# Shaping a minibinder for an SCP2 domain-containing protein

The starting design is a 65-residue helical minibinder that lays its first and third helices against an SCP2 domain-containing protein from Candidatus Marsarchaeota. All structures and outcomes here are a model's in silico predictions of binding, and none is measured.

Target sequence: MQKLYQKHFMCAMRSCLMEDPATVLEEVIKNALTDPSNKQKIKGLNKTLQFKPSGADPFYLEIANDTATVKKGNAQNAVATIIMSAQDMVDMFRGKLNPISAFMSGRLRVEGNLFEAQSLAALLG

Starting binder: DSYEMQRLLMRLKRGEPYDPEEVIRVYRDFVRNSSRSSAKFALELLKMALDNEELIRELEEIFNN

The predicted pose of the binder on its target:
């Protein structure tokens, strides 16, 4: 009984501590790039994807110089901007929210080139 | 190309009237000029936006070649 209550408490604490979507993306990208085939897919690319979460600070994914970097703020040359709530964005990066369904329902909005945004996401999936 | 396909998808998502022959032309051109991944993604969106089974079947045939 004590161990079960402790597990419930720790789960509740995690639910109350909202993850920062930029930090989650950094983790996902770092893990994806441990695979050499993903490293090969980004070679020679120079493209930027902007994220604007409601409830958190904006950030962008910059693929350049054979690497992928998450940076805070707003990019000048993003090919697309992804707009959704910070919680939904975290859920999407964690694989808990389907981006196609979110797009069709209006939970995820895209400004700029939709297929460039999908293409960049697919490189690391 | 991809911009034309995106404009079509946005019109369909808004529920605007469309010409089935335009949808077929735009999708066929898109399939010819895009990756298989992008073509499949566009097809999934078209299938969710359209309520015309015959048109959807024609689009599936274009994708499968």
């Amino acid at each position: 009984m004590q161990k079960l209550y402790q597990k419930h408490f720790m789960c509740a604490m995690r639910s109350c501590l909202m993850e920062d979507p930029a930090t989650v993306l950094e983790e996902v990208i770092k893990n994806a790039l441990t695979d050499p085939s993903n490293k090969q897919k980004i070679k020679g690319l120079n493209k930027t994807l902007q994220f604007k979460p409601s409830g958190a600070d904006p950030f962008y994914l910059e693929i350049a110089n054979d690497t992928a970097t998450v940076k805070k703020g707003n990019a000048q040359n993003a090919v697309a901007t992804i707009i959704m709530s910070a919680q939904d964005m975290v859920d999407m990066f964690r694989g808990k929210l389907n981006p196609i369904s979110a797009f069709m329902s209006g939970r995820l909005r895209v400004e700029g080139n939709l297929f460039e945004a999908q293409s960049l996401a697919a490189l690391l999936g | 190309d991809s911009y034309e396909m995106q404009r079509l998808l946005m019109r369909l998502k808004r529920g605007e009237p469309y010409d089935p022959e335009e949808v077929i032309r735009v999708y066929r051109d898109f399939v010819r000029n895009s990756s298989r991944s992008s073509a499949k993604f566009a097809l999934e969106l078209l299938k969710m936006a359209l309520d015309n089974e015959e048109l959807i079947r024609e689009l599936e045939e274009i994708f499968n070649n």

Binder helix 1 runs past the target's F103, M104, L114 and F115 and reaches the loop at G112. Helix 3 meets target I100, Q118 and the same hydrophobic patch, while helix 2 adds a contact with F115. Throughout, residues numbered above 65 belong to the target and the others to the binder. Each mutant makes one replacement in the incumbent, the best design so far.

## 1. Q6T

Q: What happens when Q6 in helix 1 becomes threonine?

A: Q6T is computed to be strongly unfavorable. Glutamine hydrogen-bonds to the target backbone at G112 and L114 and rests against L114 and F115. Threonine keeps only the nonpolar L114 contact, probably because it is too short to reach the backbone.

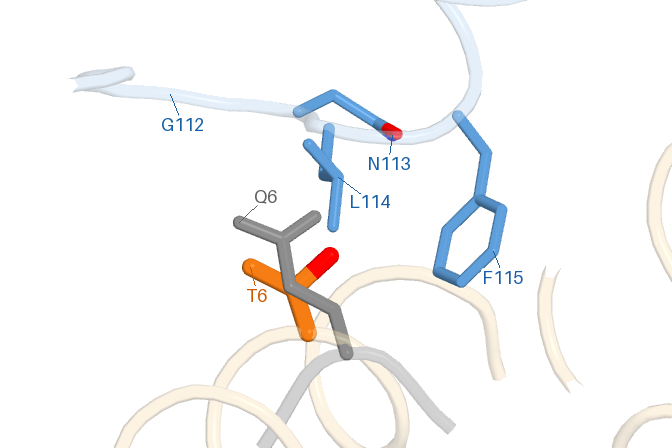
Q6T beside target G112, N113, L114 and F115, with the old side chain gray, the new one orange and target residues blue. Throughout, dashed lines are the polar contacts of just the one model drawn; the text follows the consensus of the predictions, so the two can differ.

## 2. L9S

Q: How does serine compare with L9 in helix 1?

A: The replacement is computed to be roughly neutral, so leucine stays. Both side chains touch target F115, and binder M48 picks up I100 in the mutant. Leucine's hydrophobic bulk seems to contribute little in this design.

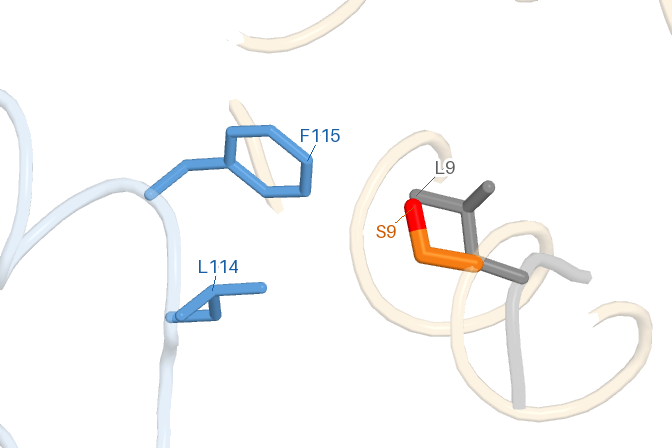
L9S near target L114 and F115.

## 3. M5K

Q: What does lysine do in place of M5 in helix 1?

A: M5K is computed to be highly unfavorable. Methionine lies against target F115, whereas the mutant cannot be placed reliably on the target. Both side chains are long and flexible, so the likely cost is bringing a charge into a hydrophobic contact.

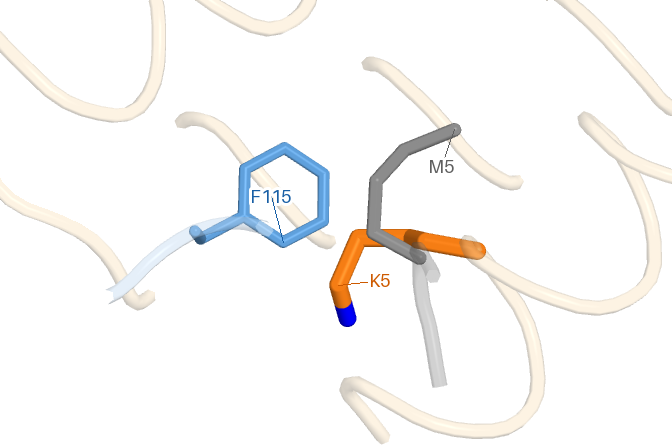
M5K next to target F115.

## 4. S37A

Q: Does it matter if S37 in helix 3 becomes alanine?

A: Computed binding is about unchanged, and the incumbent keeps serine. Its hydroxyl hydrogen-bonds to target Q118, while alanine makes no lasting contact. That bond appears dispensable, perhaps because water can satisfy the same polar groups.

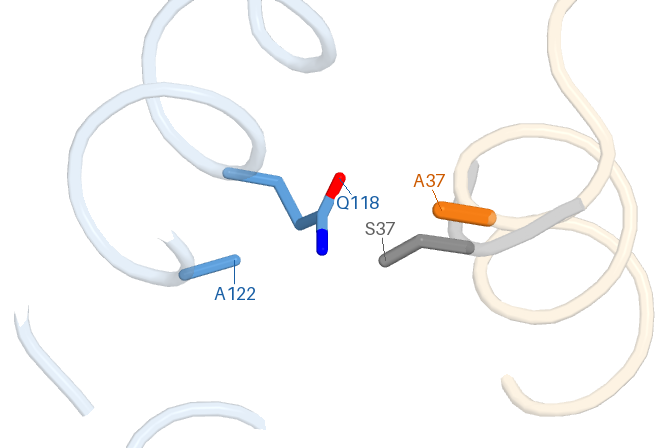
S37A with target Q118 and A122.

## 5. K13I

Q: How does isoleucine fare in place of K13 in helix 1?

A: K13I is computed to be favorable and becomes the incumbent. Lysine lies across target F103 and M104 and hydrogen-bonds to the F103 backbone. Isoleucine gives up the bond but keeps both neighbors, suggesting that an uncharged hydrocarbon suits this patch better. Binder M48 also gains I100, though it does so in Q6T and L9S too, without an overall benefit.

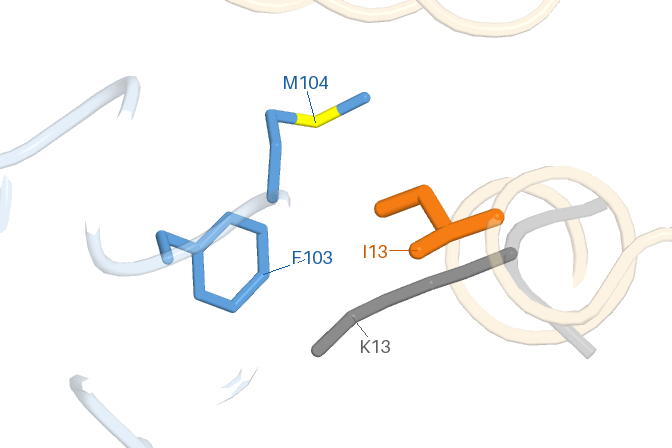
K13I against target F103 and M104.

## 6. L45M

Q: With I13 in place, what follows from changing L45 in helix 3 to methionine?

A: This mutant is computed to be strongly unfavorable. Leucine touches target F103, and methionine extends to L114 as well. An added contact need not mean a better fit, and the longer chain may crowd the interface.

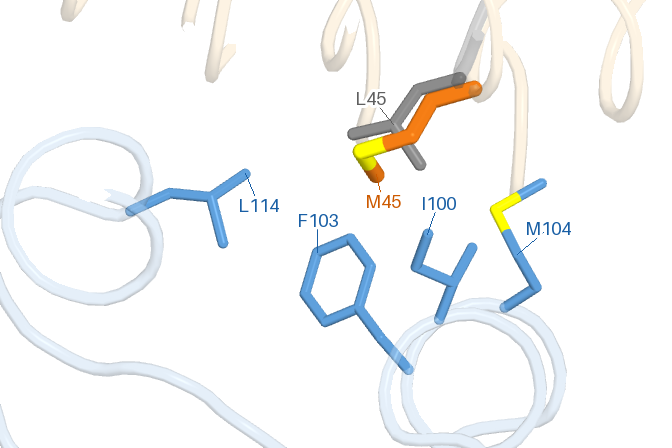
L45M among target I100, F103, M104 and L114.

## 7. L45F

Q: And what of phenylalanine at position 45?

A: L45F is computed to be unfavorable by a wide margin. The ring adds target I100 and M104 to leucine's F103 contact. Binder S37 and S38 also gain hydrogen bonds to Q118, and M48 meets S101. These gains do not explain the outcome, but a bulky ring could disturb how helix 3 sits.

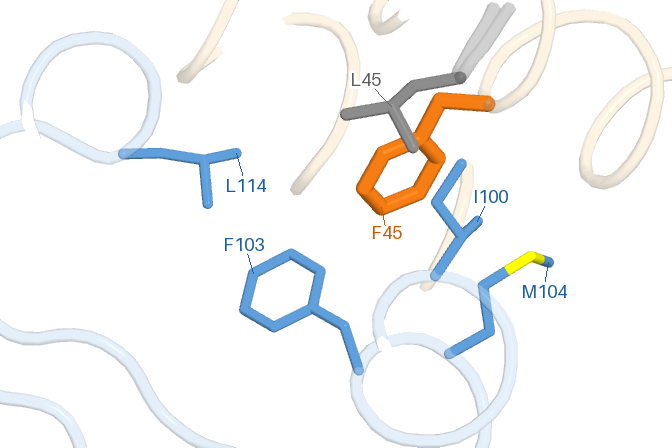
L45F with target I100, F103, M104 and L114.

## 8. F41W

Q: What comes of enlarging F41 in helix 3 to tryptophan?

A: The replacement is computed to be severely unfavorable. Phenylalanine nestles among target I100, L114, F115 and Q118, but with tryptophan the model finds no trustworthy arrangement of the complex. The larger ring system may lack room in this incumbent.

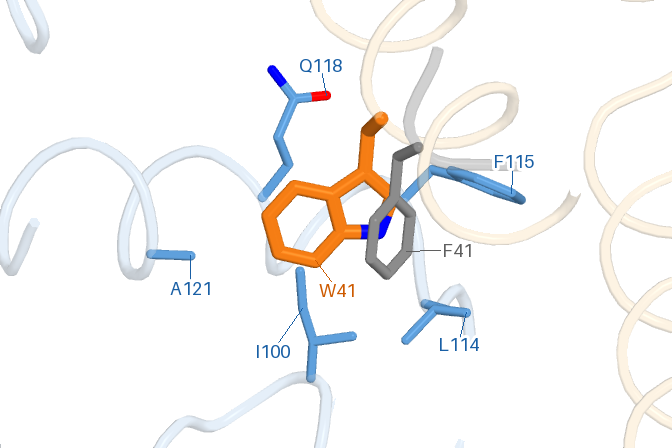
F41W amid target I100, L114, F115, Q118 and A121.

## 9. M10E

Q: How does glutamate perform in place of M10 in helix 1?

A: M10E is computed to be unfavorable. Methionine leans on target F103, while glutamate forms no persistent contact. A carboxylate generally prefers water to an aromatic face, so the binder probably loses useful cover over that ring.

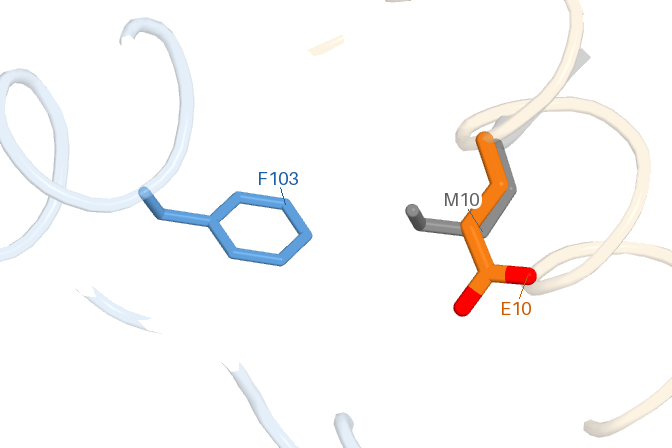
M10E beside target F103.

## 10. L9E

Q: What if L9 becomes glutamate?

A: Here the change is computed to be strongly unfavorable. Leucine only grazes target L114 and F115 in the incumbent, yet the mutant has no dependable docked position. Since serine was tolerated in the starting design, the trouble is more plausibly charge near a hydrophobic surface than the loss of leucine.

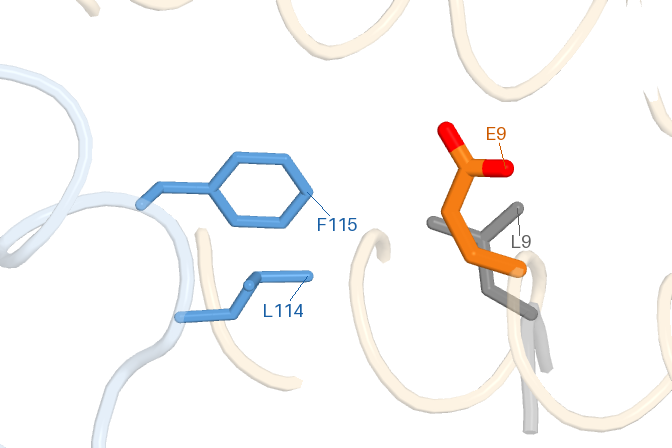
L9E near target L114 and F115.

## 11. Q6Y

Q: How does tyrosine compare with Q6?

A: Q6Y is computed to be very unfavorable. Glutamine's amide bonds to the target backbone at G112 and L114, and with tyrosine the placement of the binder becomes uncertain. Tyrosine can hydrogen-bond too, but its rigid ring probably cannot reproduce the amide's geometry.

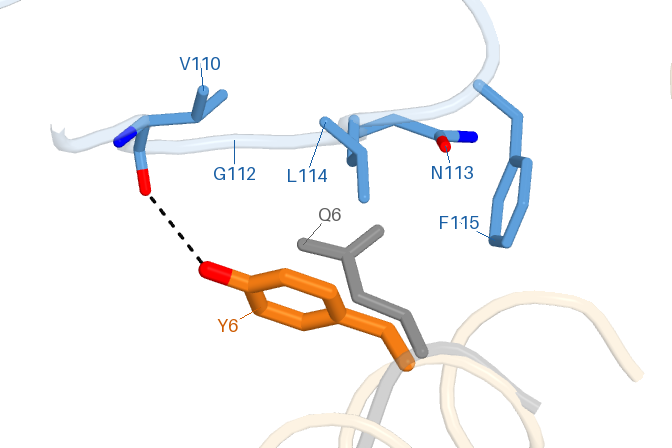
Q6Y with target V110, G112, N113, L114 and F115.

## 12. F30Y

Q: What is the effect of turning F30 in helix 2 into tyrosine?

A: The added hydroxyl is computed to be highly unfavorable. Phenylalanine meets target F115, whereas the mutant yields no convincing complex. The hydroxyl may be buried without a partner, or may push against its neighbors.

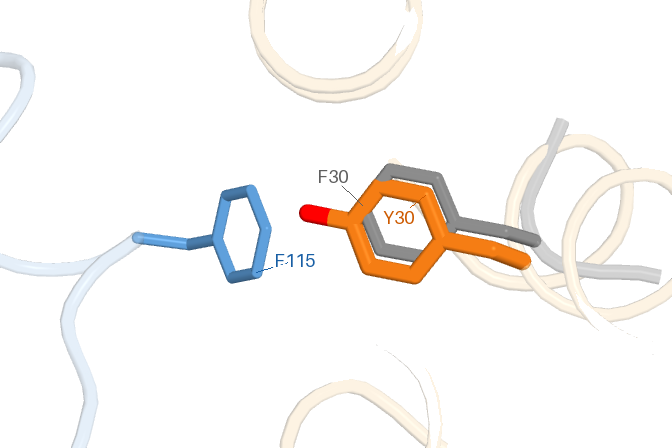
F30Y facing target F115.

## 13. M5L

Q: How does leucine do in place of M5?

A: M5L is computed to be unfavorable. Leucine retains the contact with target F115, and binder Y3 gains a hydrogen bond to the N113 backbone, but binder F41 loses L114. Together with M5K, this suggests that the site prefers a side chain both nonpolar and unbranched.

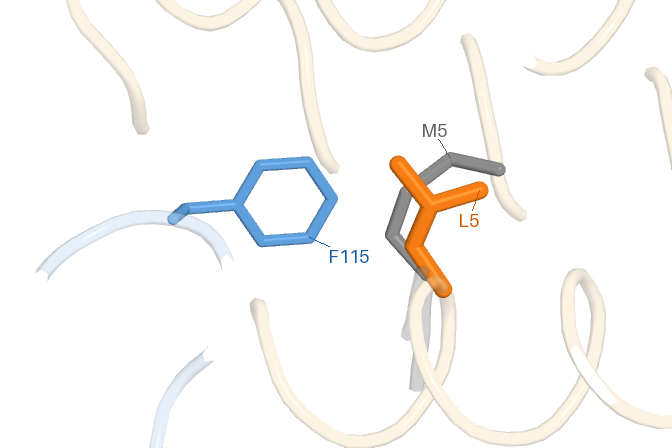
M5L against target F115.

## 14. S38N

Q: What happens when S38 in helix 3 becomes asparagine?

A: This mutant is computed to be unfavorable. In the incumbent, serine just brushes target F115. Asparagine presses against that ring and hydrogen-bonds to S119, so the contacts alone do not account for the decline.

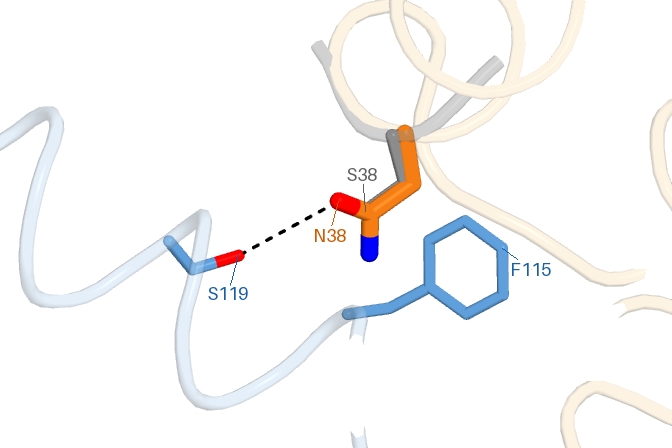
S38N beside target F115 and S119.

## 15. L45A

Q: What results from trimming L45 to alanine?

A: L45A is computed to be favorable, and the incumbent now carries it alongside I13. Position 45 trades target F103 for M104, while in helix 1 the binder's L9 gains F103 and M104 and S2 reaches F115. Given the results with methionine and phenylalanine, the likely explanation is that less bulk here lets the binder settle more snugly.

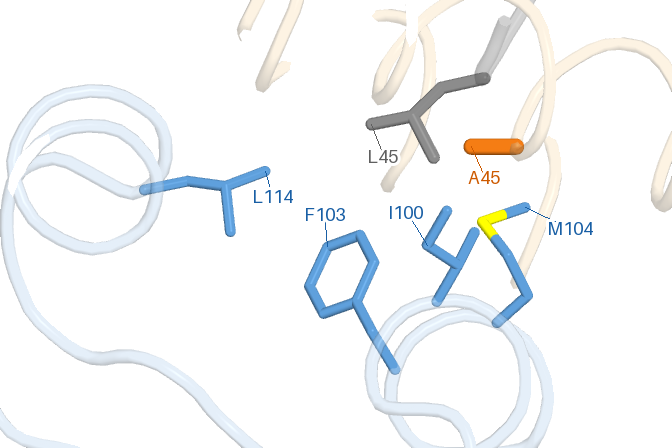
L45A among target I100, F103, M104 and L114.

## 16. F41Y

Q: With A45 in place, how does tyrosine fare at position 41?

A: F41Y is computed to be unfavorable. Both rings contact target I100, L114, F115 and Q118, so a change of partners is not the cause. The hydroxyl makes no hydrogen bond to the target and may be costly to bury.

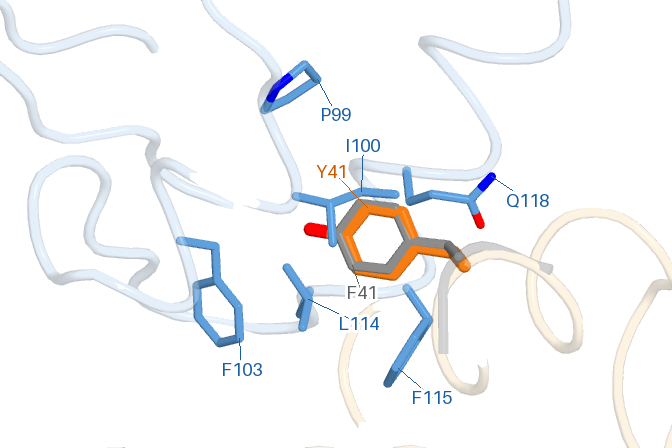
F41Y with target P99, I100, F103, L114, F115 and Q118.

## 17. F41W

Q: What does tryptophan at position 41 do in the present incumbent?

A: This time F41W is computed to be favorable, and it is carried forward. Tryptophan keeps target I100, L114, F115 and Q118 and adds F103, while binder L9 gains F115. Only L45A separates this mutant from the earlier F41W. Positions 41 and 45 are a helical turn apart, so alanine probably frees the space that tryptophan needs.

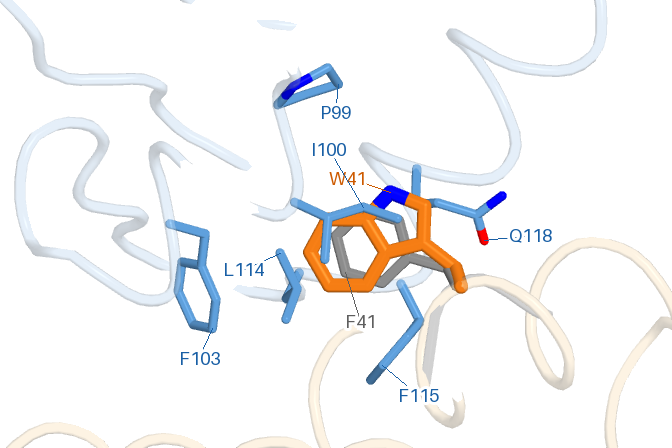
F41W amid target P99, I100, F103, L114, F115 and Q118.

## 18. A42L

Q: What follows when A42 in helix 3 grows to leucine?

A: A42L is computed to be strongly unfavorable. Either residue touches target F115, but helix 1 loses contacts in the mutant: S2 with F115, Y3 with G112 and L9 with M104. The extra bulk seems to wedge that helix away.

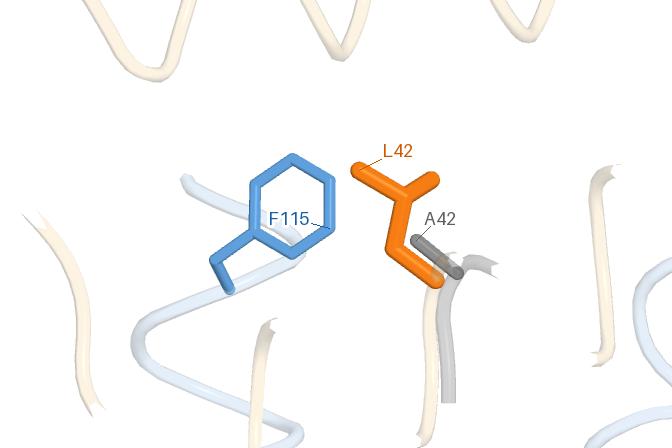
A42L next to target F115.

## 19. Q6I

Q: How does isoleucine serve in place of Q6?

A: The replacement is computed to be unfavorable by a large margin. Isoleucine touches target N113, L114 and F115 but cannot make glutamine's backbone hydrogen bonds. Binder Y3 also loses G112, L9 loses F115, and S37 loses its bond to Q118. As with threonine and tyrosine, the missing amide is the likely cause.

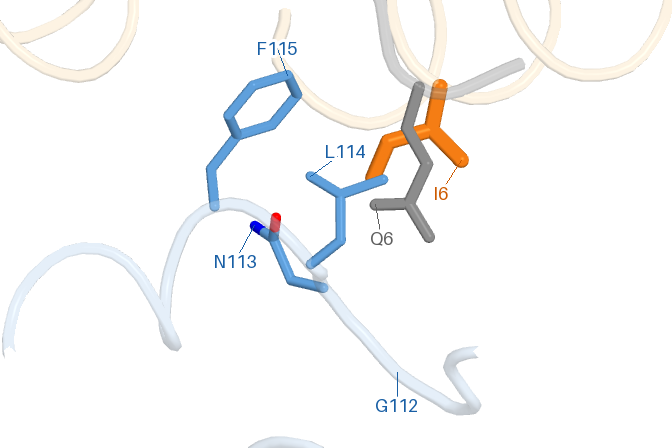
Q6I beside target G112, N113, L114 and F115.

## What this target wants

The best design combines K13I, L45A and F41W. It is computed to be much more favorable than the start, and its interface is predicted with confidence.

Final binder: DSYEMQRLLMRLIRGEPYDPEEVIRVYRDFVRNSSRSSAKWALEALKMALDNEELIRELEEIFNN

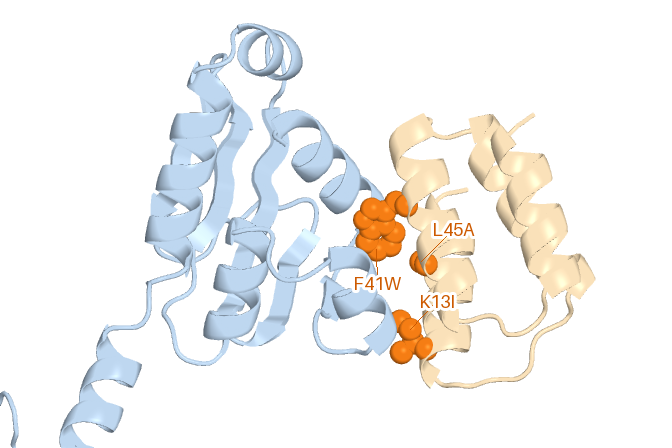
The final complex, with the target pale blue, the binder pale orange and side chains that differ from the start shown as orange spheres.

The predictions favor nonpolar cover over the target's I100, F103, M104, L114 and F115. Binder W41 is the centerpiece, provided that position 45 is small. I13, M10 and L9 cover the F103 side, while a flexible M5, an F30 without a hydroxyl and a small A42 surround F115.

The key polar residue is binder Q6, whose amide holds the target backbone at G112 and L114. The hydrogen bond from S37 appears optional, and serine is preferred to asparagine at position 38.

The predictions argue against charge at binder positions 5, 9 and 10, tyrosine at 30 or 41, and bulk at 42 or 45. They favor choosing neighboring side chains together, so that a large ring has room, over simply adding contacts.